Reading a minibinder's interface with a Diabrotica C-type lectin domain-containing protein

The starting design is an 85-residue helical minibinder that rests mainly against helices of its target, a C-type lectin domain-containing protein from Diabrotica. All structures and binding effects described here are computed, and only experiments could confirm them.

Target sequence, possibly one domain of the protein: MTNTNSVFLFLCVLIWKENPVEGNKNLPGNLITFGDSQYFIADIFHGCWWEAWAHCKSLNMNLVSIESEQENNFLYQKMKERYGNGPEYGFWTAGAKEQNRWVWKNTGRPITYYNWYPNQPDNTGSRIEMIYNGLTGLRWKALYEHYIGLRAVCEIGL

Starting binder sequence: DDDDLPPVQLEKMSDADLVTYMMRLRALRSAFREYLAAKKTSGARARAAHAELLRRFDEAFGSDDLKPFFSKRFVREWRGFLESL

Predicted complex (target, then binder):
Amino acid sequence: MTNTNSVFLFLCVLIWKENPVEGNKNLPGNLITFGDSQYFIADIFHGCWWEAWAHCKSLNMNLVSIESEQENNFLYQKMKERYGNGPEYGFWTAGAKEQNRWVWKNTGRPITYYNWYPNQPDNTGSRIEMIYNGLTGLRWKALYEHYIGLRAVCEIGL
Amino acid sequence: DDDDLPPVQLEKMSDADLVTYMMRLRALRSAFREYLAAKKTSGARARAAHAELLRRFDEAFGSDDLKPFFSKRFVREWRGFLESL
Repeated sequence: MTNTNSVFLFLCVLIWKENPVEGNKNLPGNLITFGDSQYFIADIFHGCWWEAWAHCKSLNMNLVSIESEQENNFLYQKMKERYGNGPEYGFWTAGAKEQNRWVWKNTGRPITYYNWYPNQPDNTGSRIEMIYNGLTGLRWKALYEHYIGLRAVCEIGL
Repeated sequence: DDDDLPPVQLEKMSDADLVTYMMRLRALRSAFREYLAAKKTSGARARAAHAELLRRFDEAFGSDDLKPFFSKRFVREWRGFLESL
């Protein structure tokens, strides 16, 4: 990797455009509760996985882990209330591939519930995004950790 | 400083270090946007914005707390680019 390639990568970092959205400065006024967890849908945040991780940590929360179908369905219903039948939106989760296994990175525990799209996970990414689709559900894809432009869901709980 | 090492070793940072890094990176991006805007208006504003851009770069990549996570080669190259603007 030479001088020219290094500068190009740096320019990508420097000129990354965050979407300005209404209420982008607010910590959540409404945390969403399911069981022993509270959630914040960070729909004004956009970034790569590491930025999403840091964003949730700065709020004293974690990127979300989806440990059951009931949890997945709950988040879907809350997103449906918020977004309706609008465009698809992608959200980072705490899901990460480590040593050829999927884990929730906050705890290091193996993932046991999955909600992959058909033909997922593929070999193109090491992080889990969940994709809201108002007609078909909240399903998962593997995605490259430096892909820029996804939102995030943060979670706090015991 | 290997061609195989990433420029920034994000996975080795603690959560606190990562939050600090991302905050500094946000400030650096803001300074870059101001520099670009300043170039369209006046030489004095552009020079001031350029100085601030370099200061924010040095805060992000030159501070001792995070410096071990960065490739010295990439940081040198990136600073040289900003200096040349």

The binder covers two patches. At one, its loop residues L10 and E11 and first-helix residues D15, L18, V19 and M22 meet the target helix running from W50 to S58. At the other, binder L25, L28 and F32, second-helix F57, and third-helix F74, E77, W78, F81 and L82 lie along the target's largely hydrophobic N-terminal helix. Binder R29 reaches both patches. Each candidate is made from, and compared with, the best design so far, called the baseline.

1. Problem: Is it true that L82V would leave predicted binding unaffected? Solution: Yes, essentially unaffected. In the binder's third helix, valine rests against target F10 just as leucine does, so a shorter hydrophobic side chain appears sufficient here. The starting design remains the baseline.

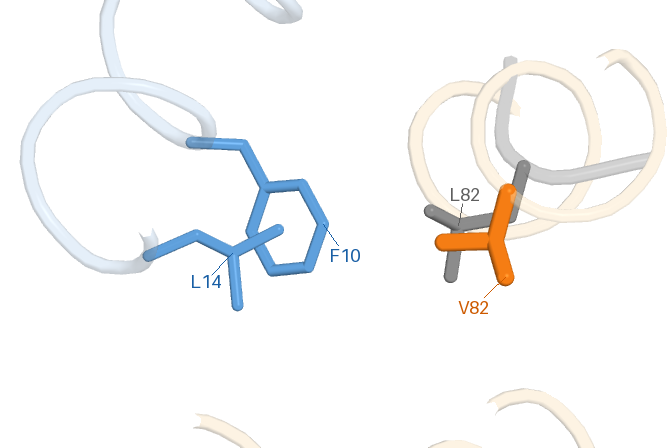
L82V beside target F10 and L14, with the old side chain in gray, the new one in orange and target residues in blue. These views use one predicted model apiece and draw its polar contacts as dashes; the description keeps to bonds found in a majority of the models.

2. Problem: Does V19A reduce predicted binding to the target? Solution: Yes, it reduces it. Binder V19, in the first helix, fits against target A54, K57 and S58. With alanine, the binder cannot be placed reliably, which suggests that valine's two extra methyl groups fill useful space. The baseline keeps V19.

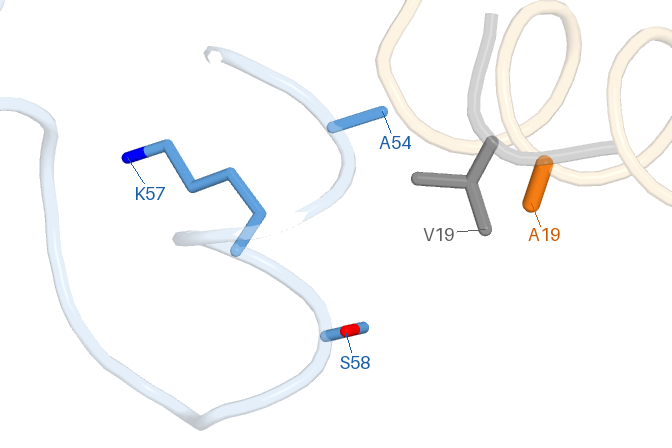
V19A shown with target A54, K57 and S58.

3. Problem: Pick the word for the F74Y candidate's modelled binding: stronger or weaker? Solution: Neither; about equal. Phenylalanine in this third-helix position touches target M1 and S6, whereas tyrosine touches only S6. The added hydroxyl and the lost M1 contact seem to matter little, and the baseline stands.

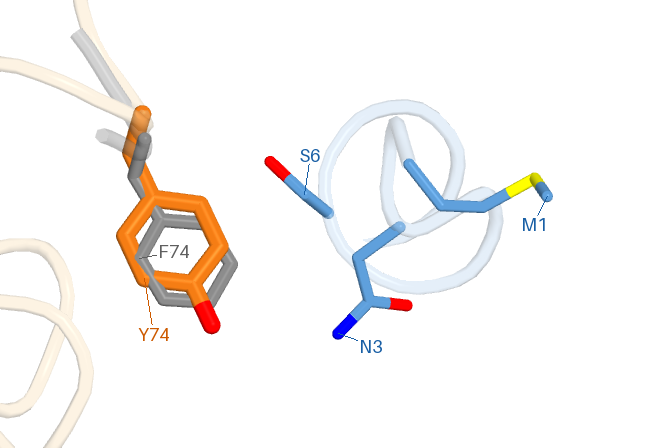
F74Y shown with target M1, N3 and S6.

4. Problem: Does L18T help or hurt predicted binding? Solution: It hurts. Binder L18, in the first helix, lies against target W50, and the threonine candidate has no dependable bound arrangement. A shorter, partly polar side chain is probably a poorer partner for the broad indole ring. L18 stays.

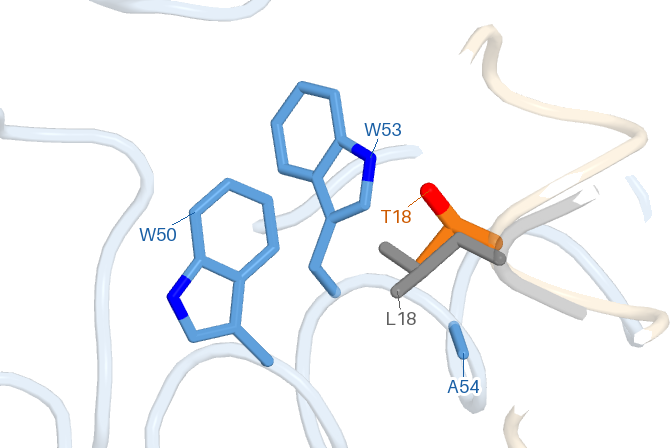
L18T near target W50, W53 and A54.

5. Problem: What is the expected binding outcome of L10F relative to the baseline? Solution: Likely improved. Leucine in this binder loop contacts target W50, while phenylalanine keeps that contact and also reaches target H146. The larger, flat side chain plausibly suits a site formed by aromatic rings. L10F is carried forward into the new baseline.

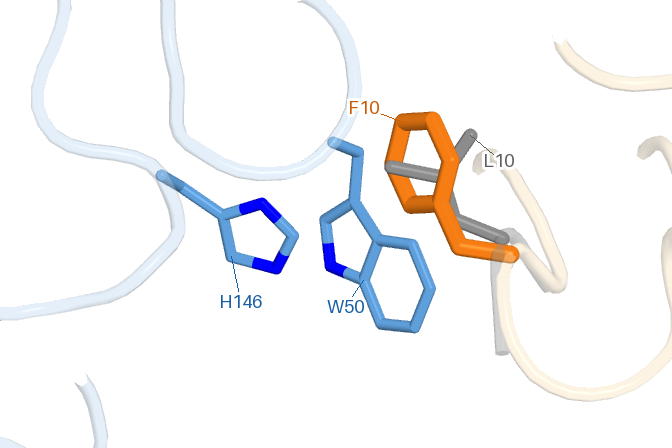
L10F beside target W50 and H146.

6. Problem: Is V19A+W78S predicted to make this a weaker binder? Solution: Yes, much weaker. In the baseline, binder V19 meets target A54, K57 and S58, while third-helix W78 leans on target F10 and hydrogen-bonds to the backbone of target S6. The candidate yields no trustworthy complex. Removing bulk at both patches may explain the large drop, though the share due to W78S is not isolated. Neither mutation is kept.

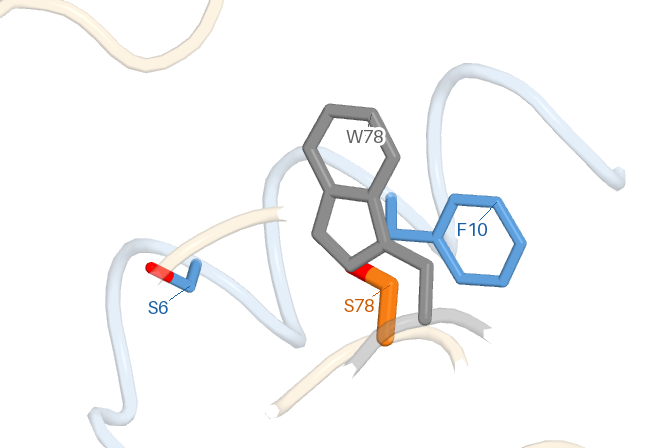
W78S shown with target S6 and F10.

7. Problem: Is it true that D15K would leave computed binding unaffected? Solution: No, it would drop sharply. Binder D15, in the first helix, hydrogen-bonds to target W53 and forms a salt bridge with target K57. Lysine would put a positive charge beside another positive charge and cannot accept a hydrogen bond as aspartate does. This explanation is an inference, since the candidate's placement is uncertain. D15 stays.

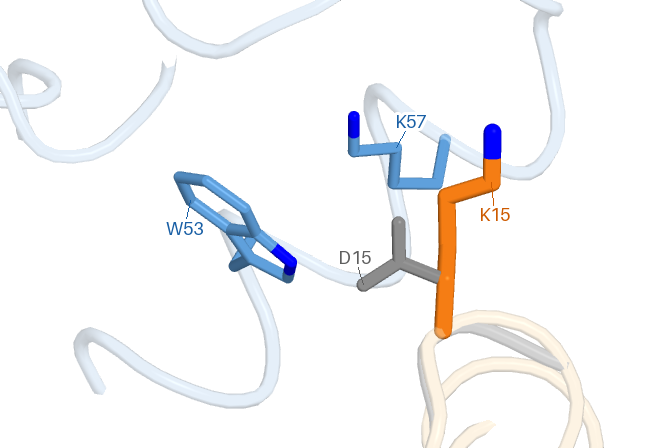
D15K laid onto the earlier design's pose, with target W53 and K57.

8. Problem: Does V19W reduce modelled binding? Solution: Yes, it reduces it. Tryptophan keeps valine's contact with target S58 and reaches G23, but gives up A54 and K57. Binder D15 loses its salt bridge, binder M22 and R26 lose hold of target H55, and R26 turns to target E18 and N19. Since alanine also fares worse, the site appears to prefer an intermediate size. V19 is retained.

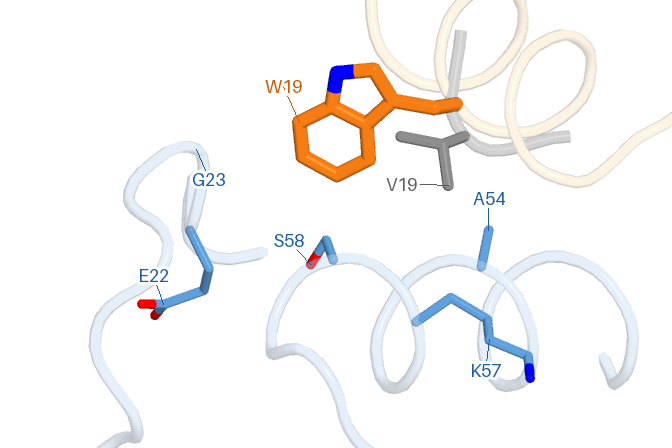
V19W among target E22, G23, A54, K57 and S58.

9. Problem: Which word fits the M22Y candidate's predicted binding: stronger or weaker? Solution: Stronger, by a large margin. In the baseline, this first-helix methionine touches target A54 and H55. Tyrosine keeps both, adds target F45 and E51, and hydrogen-bonds to H55, while binder R26 gives up its own bond to that histidine. The ring probably fills the site more fully while offering a polar group to its rim. M22Y joins L10F in the baseline.

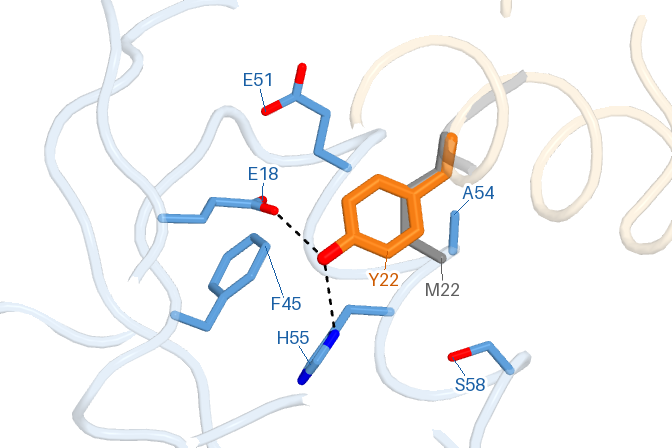
M22Y among target E18, F45, E51, A54, H55 and S58.

10. Problem: Does E77T help or hurt computed binding? Solution: Neither. Binder E77, in the third helix, hydrogen-bonds to target S6, whereas threonine only grazes target N3 and V7. Binder W78 also loses a hydrogen bond to S6, and binder L82 slips off target F10. These contacts appear dispensable, and the baseline is unchanged.

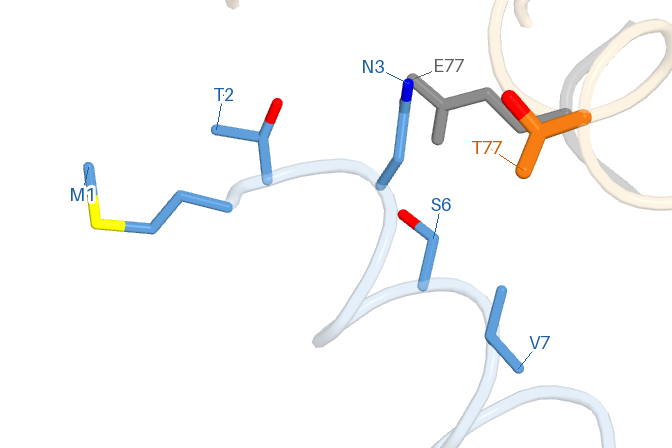
E77T near target M1, T2, N3, S6 and V7.

11. Problem: How is F10Y+R73E expected to bind relative to the baseline? Solution: Likely comparably. Tyrosine in the binder loop meets target W50 and H146, as phenylalanine does. In the third helix, R73 only brushes target N3, while E73 hydrogen-bonds to the side chain and backbone of target T2, which binder E77 now touches too. The added contacts bring no net predicted gain, and neither mutation is kept.

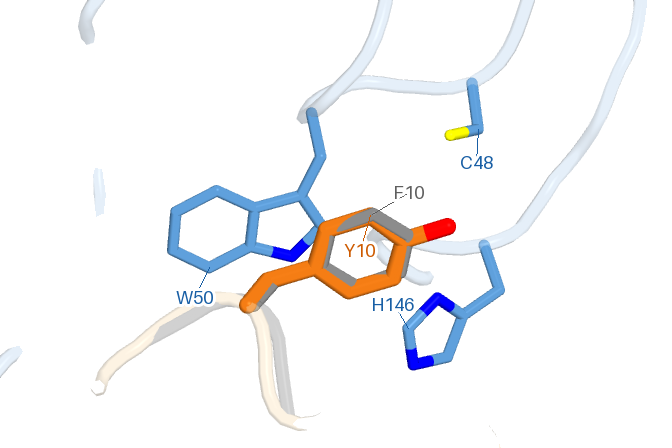
Binder F10Y beside target C48, W50 and H146.

12. Problem: Is W78H predicted to make this a weaker binder? Solution: No, binding is about unchanged. Histidine preserves tryptophan's contact with target F10 and its hydrogen bond to the S6 backbone, loses the bond to the S6 side chain, and touches V7. Nearby, binder F74 moves from target S6 to F10, binder E77 switches its bond from S6 to N3, and binder R73 also bonds to N3. A smaller ring that donates hydrogen bonds seems adequate, but the baseline keeps W78.

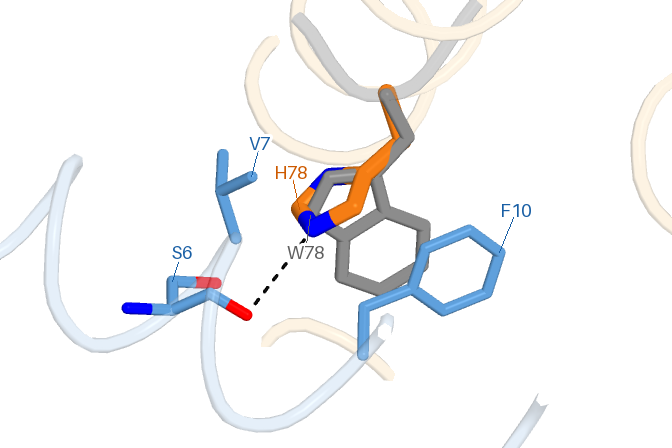
W78H shown with target S6, V7 and F10.

13. Problem: Is it true that S30R+F32H would leave predicted binding unaffected? Solution: No, it would rise. Both positions lie in the binder's first helix. S30 has no lasting target contact, whereas R30 forms a salt bridge with target E18. F32 touches target L11, L14 and I15, and H32 retains only L14. Binder R29 also gains contact with target W16, and binder F81 with target F10. The new charge pair is a plausible cause, but neither mutation is tested alone. Both enter the baseline.

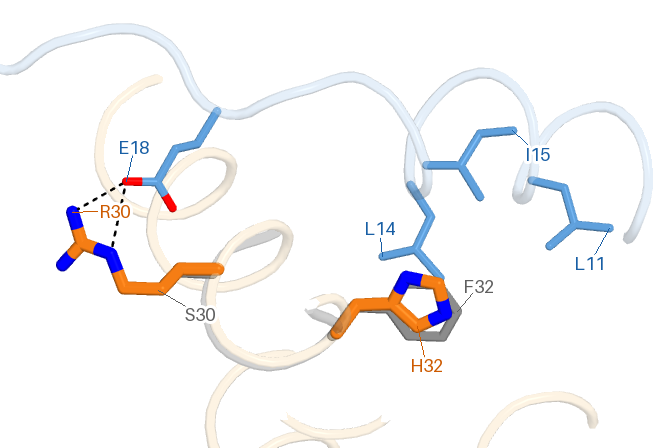
S30R+F32H with target L11, L14, I15 and E18.

14. Problem: Does R30Y+F74E reduce computed binding? Solution: Yes, it reduces it. Y30 loses the salt bridge to target E18 and finds no steady partner, while E74 trades packing against target M1 and S6 for a hydrogen bond to S6. Among other shifts, binder Y22 and R29 form polar links to E18, but the recently gained contacts of R29 with target W16 and F81 with target F10 disappear. Either the lost charge or the lost ring could be responsible. The baseline stands.

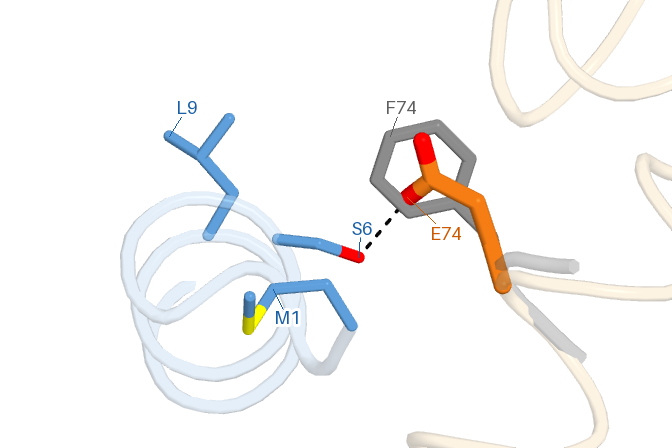
F74E near target M1, S6 and L9.

15. Problem: Pick the word for the E77A candidate's expected binding: stronger or weaker? Solution: Neither; about equal. Glutamate touches target N3 and hydrogen-bonds to S6, while alanine scarcely reaches N3. Elsewhere, binder R26 gains contact with target V21, and binder Y22 loses a hydrogen bond to target N19. As with threonine, the result suggests that E77 contributes little. The mutation is not adopted.

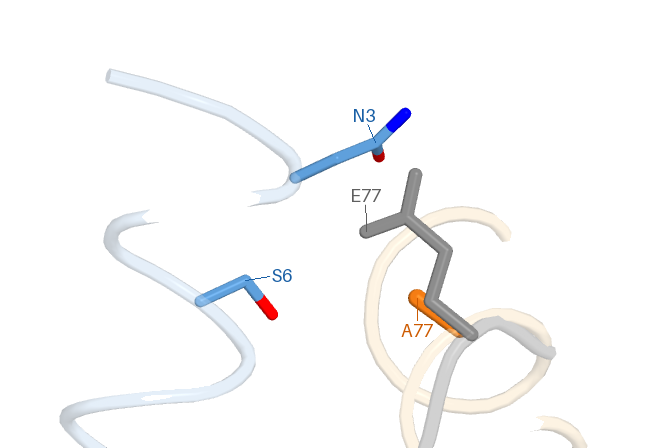
E77A beside target N3 and S6.

16. Problem: Does F10L+E11Y help or hurt modelled binding? Solution: It hurts. Both binder loop positions still meet target W50, but leucine no longer reaches H146. Y11 removes a negative charge close to target E145, yet any benefit is outweighed. Binder D15, Y22 and R29 also lose interactions with target K57, N19 and E18, respectively. Undoing L10F is a likely contributor, given candidate 5, while the effect of E11Y remains unknown. Neither is kept.

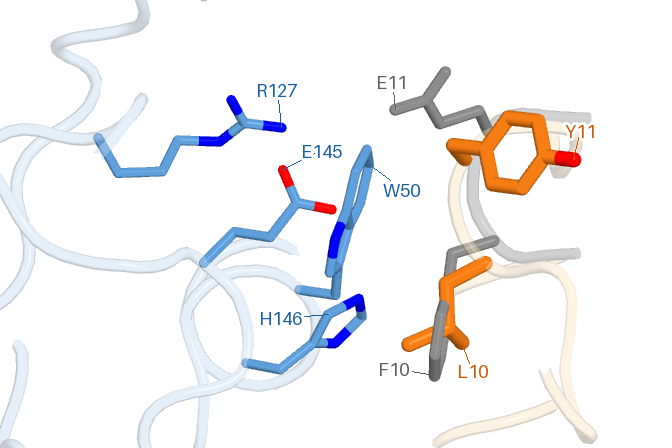
Binder F10L+E11Y with target W50, R127, E145 and H146.

17. Problem: What binding outcome is expected for R29M relative to the baseline? Solution: Likely impaired. Binder R29 hydrogen-bonds to the backbone of target V13, forms a salt bridge with E51, and lies along L14, W16 and E18. Methionine keeps only L14 and W16. Binder H32 also leaves L14, and binder E77 and W78 each lose a hydrogen bond to target S6. Arginine's charged tip probably ties the two patches together in a way that methionine cannot. R29 stays.

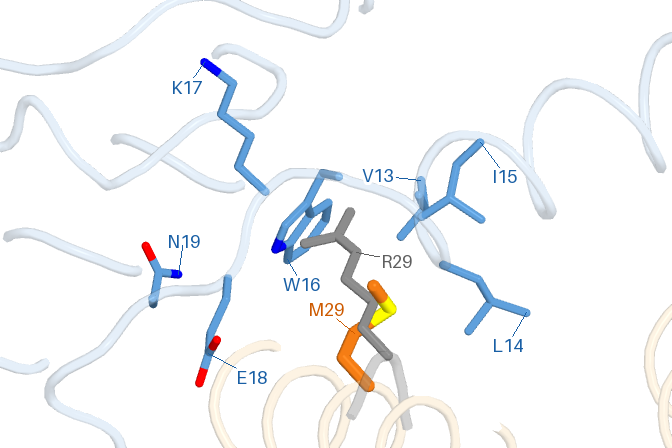
R29M alongside the target stretch from V13 to N19.

18. Problem: Is V19A+E77A predicted to make this a weaker binder? Solution: Yes, far weaker. In the baseline, binder V19 contacts target K57 and S58, and binder E77 contacts target N3 and S6. The candidate has no reliable placement. Because E77A alone changes little and V19A hurts the starting design, the lost valine is the likelier cause, although the contacts do not explain why this drop is larger. The baseline is unchanged.

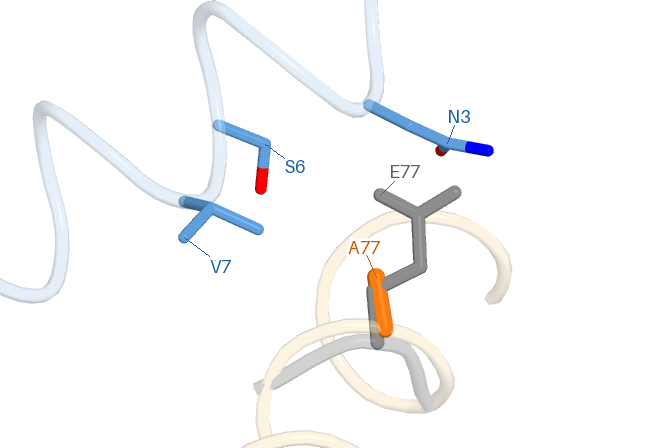
E77A shown with target N3, S6 and V7.

The best design overall is candidate 13, which carries L10F+M22Y+S30R+F32H. It is predicted to bind far better than the starting design, and its interface is modelled with confidence.

Final binder sequence: DDDDLPPVQFEKMSDADLVTYYMRLRALRRAHREYLAAKKTSGARARAAHAELLRRFDEAFGSDDLKPFFSKRFVREWRGFLESL

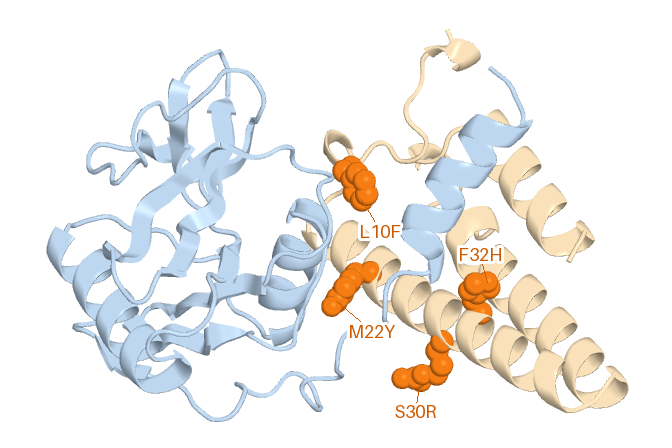
The whole final complex, with the target in pale blue, the binder in pale orange and the side chains that differ from the start as orange spheres.

Around the target helix from W50 to S58, the predictions favor aromatic residues at two binder positions. Tyrosine at 22, against target F45, E51, A54 and H55, gives the largest predicted gain. Phenylalanine at 10 spans target W50 and H146, and tyrosine appears acceptable there too. Between them, the predictions favor aspartate at 15 facing target K57, leucine at 18 against W50, and a valine-sized side chain at 19.

Toward the target's N-terminal helix and the loop after it, they favor arginine at binder 29, linking target V13 and E51, and the binder pair R30 and H32, with R30 facing target E18. The binder's third helix is more forgiving: tyrosine at 74, threonine or alanine at 77, histidine at 78 and valine at 82 each leave predicted binding about level.

The changes to avoid, on these predictions, are a positive charge at binder 15, a small polar residue at 18, a much smaller or larger one at 19, and loss of the charged tip at 29. W78S, R30Y, F74E and E11Y also call for caution, though each appears only alongside another mutation.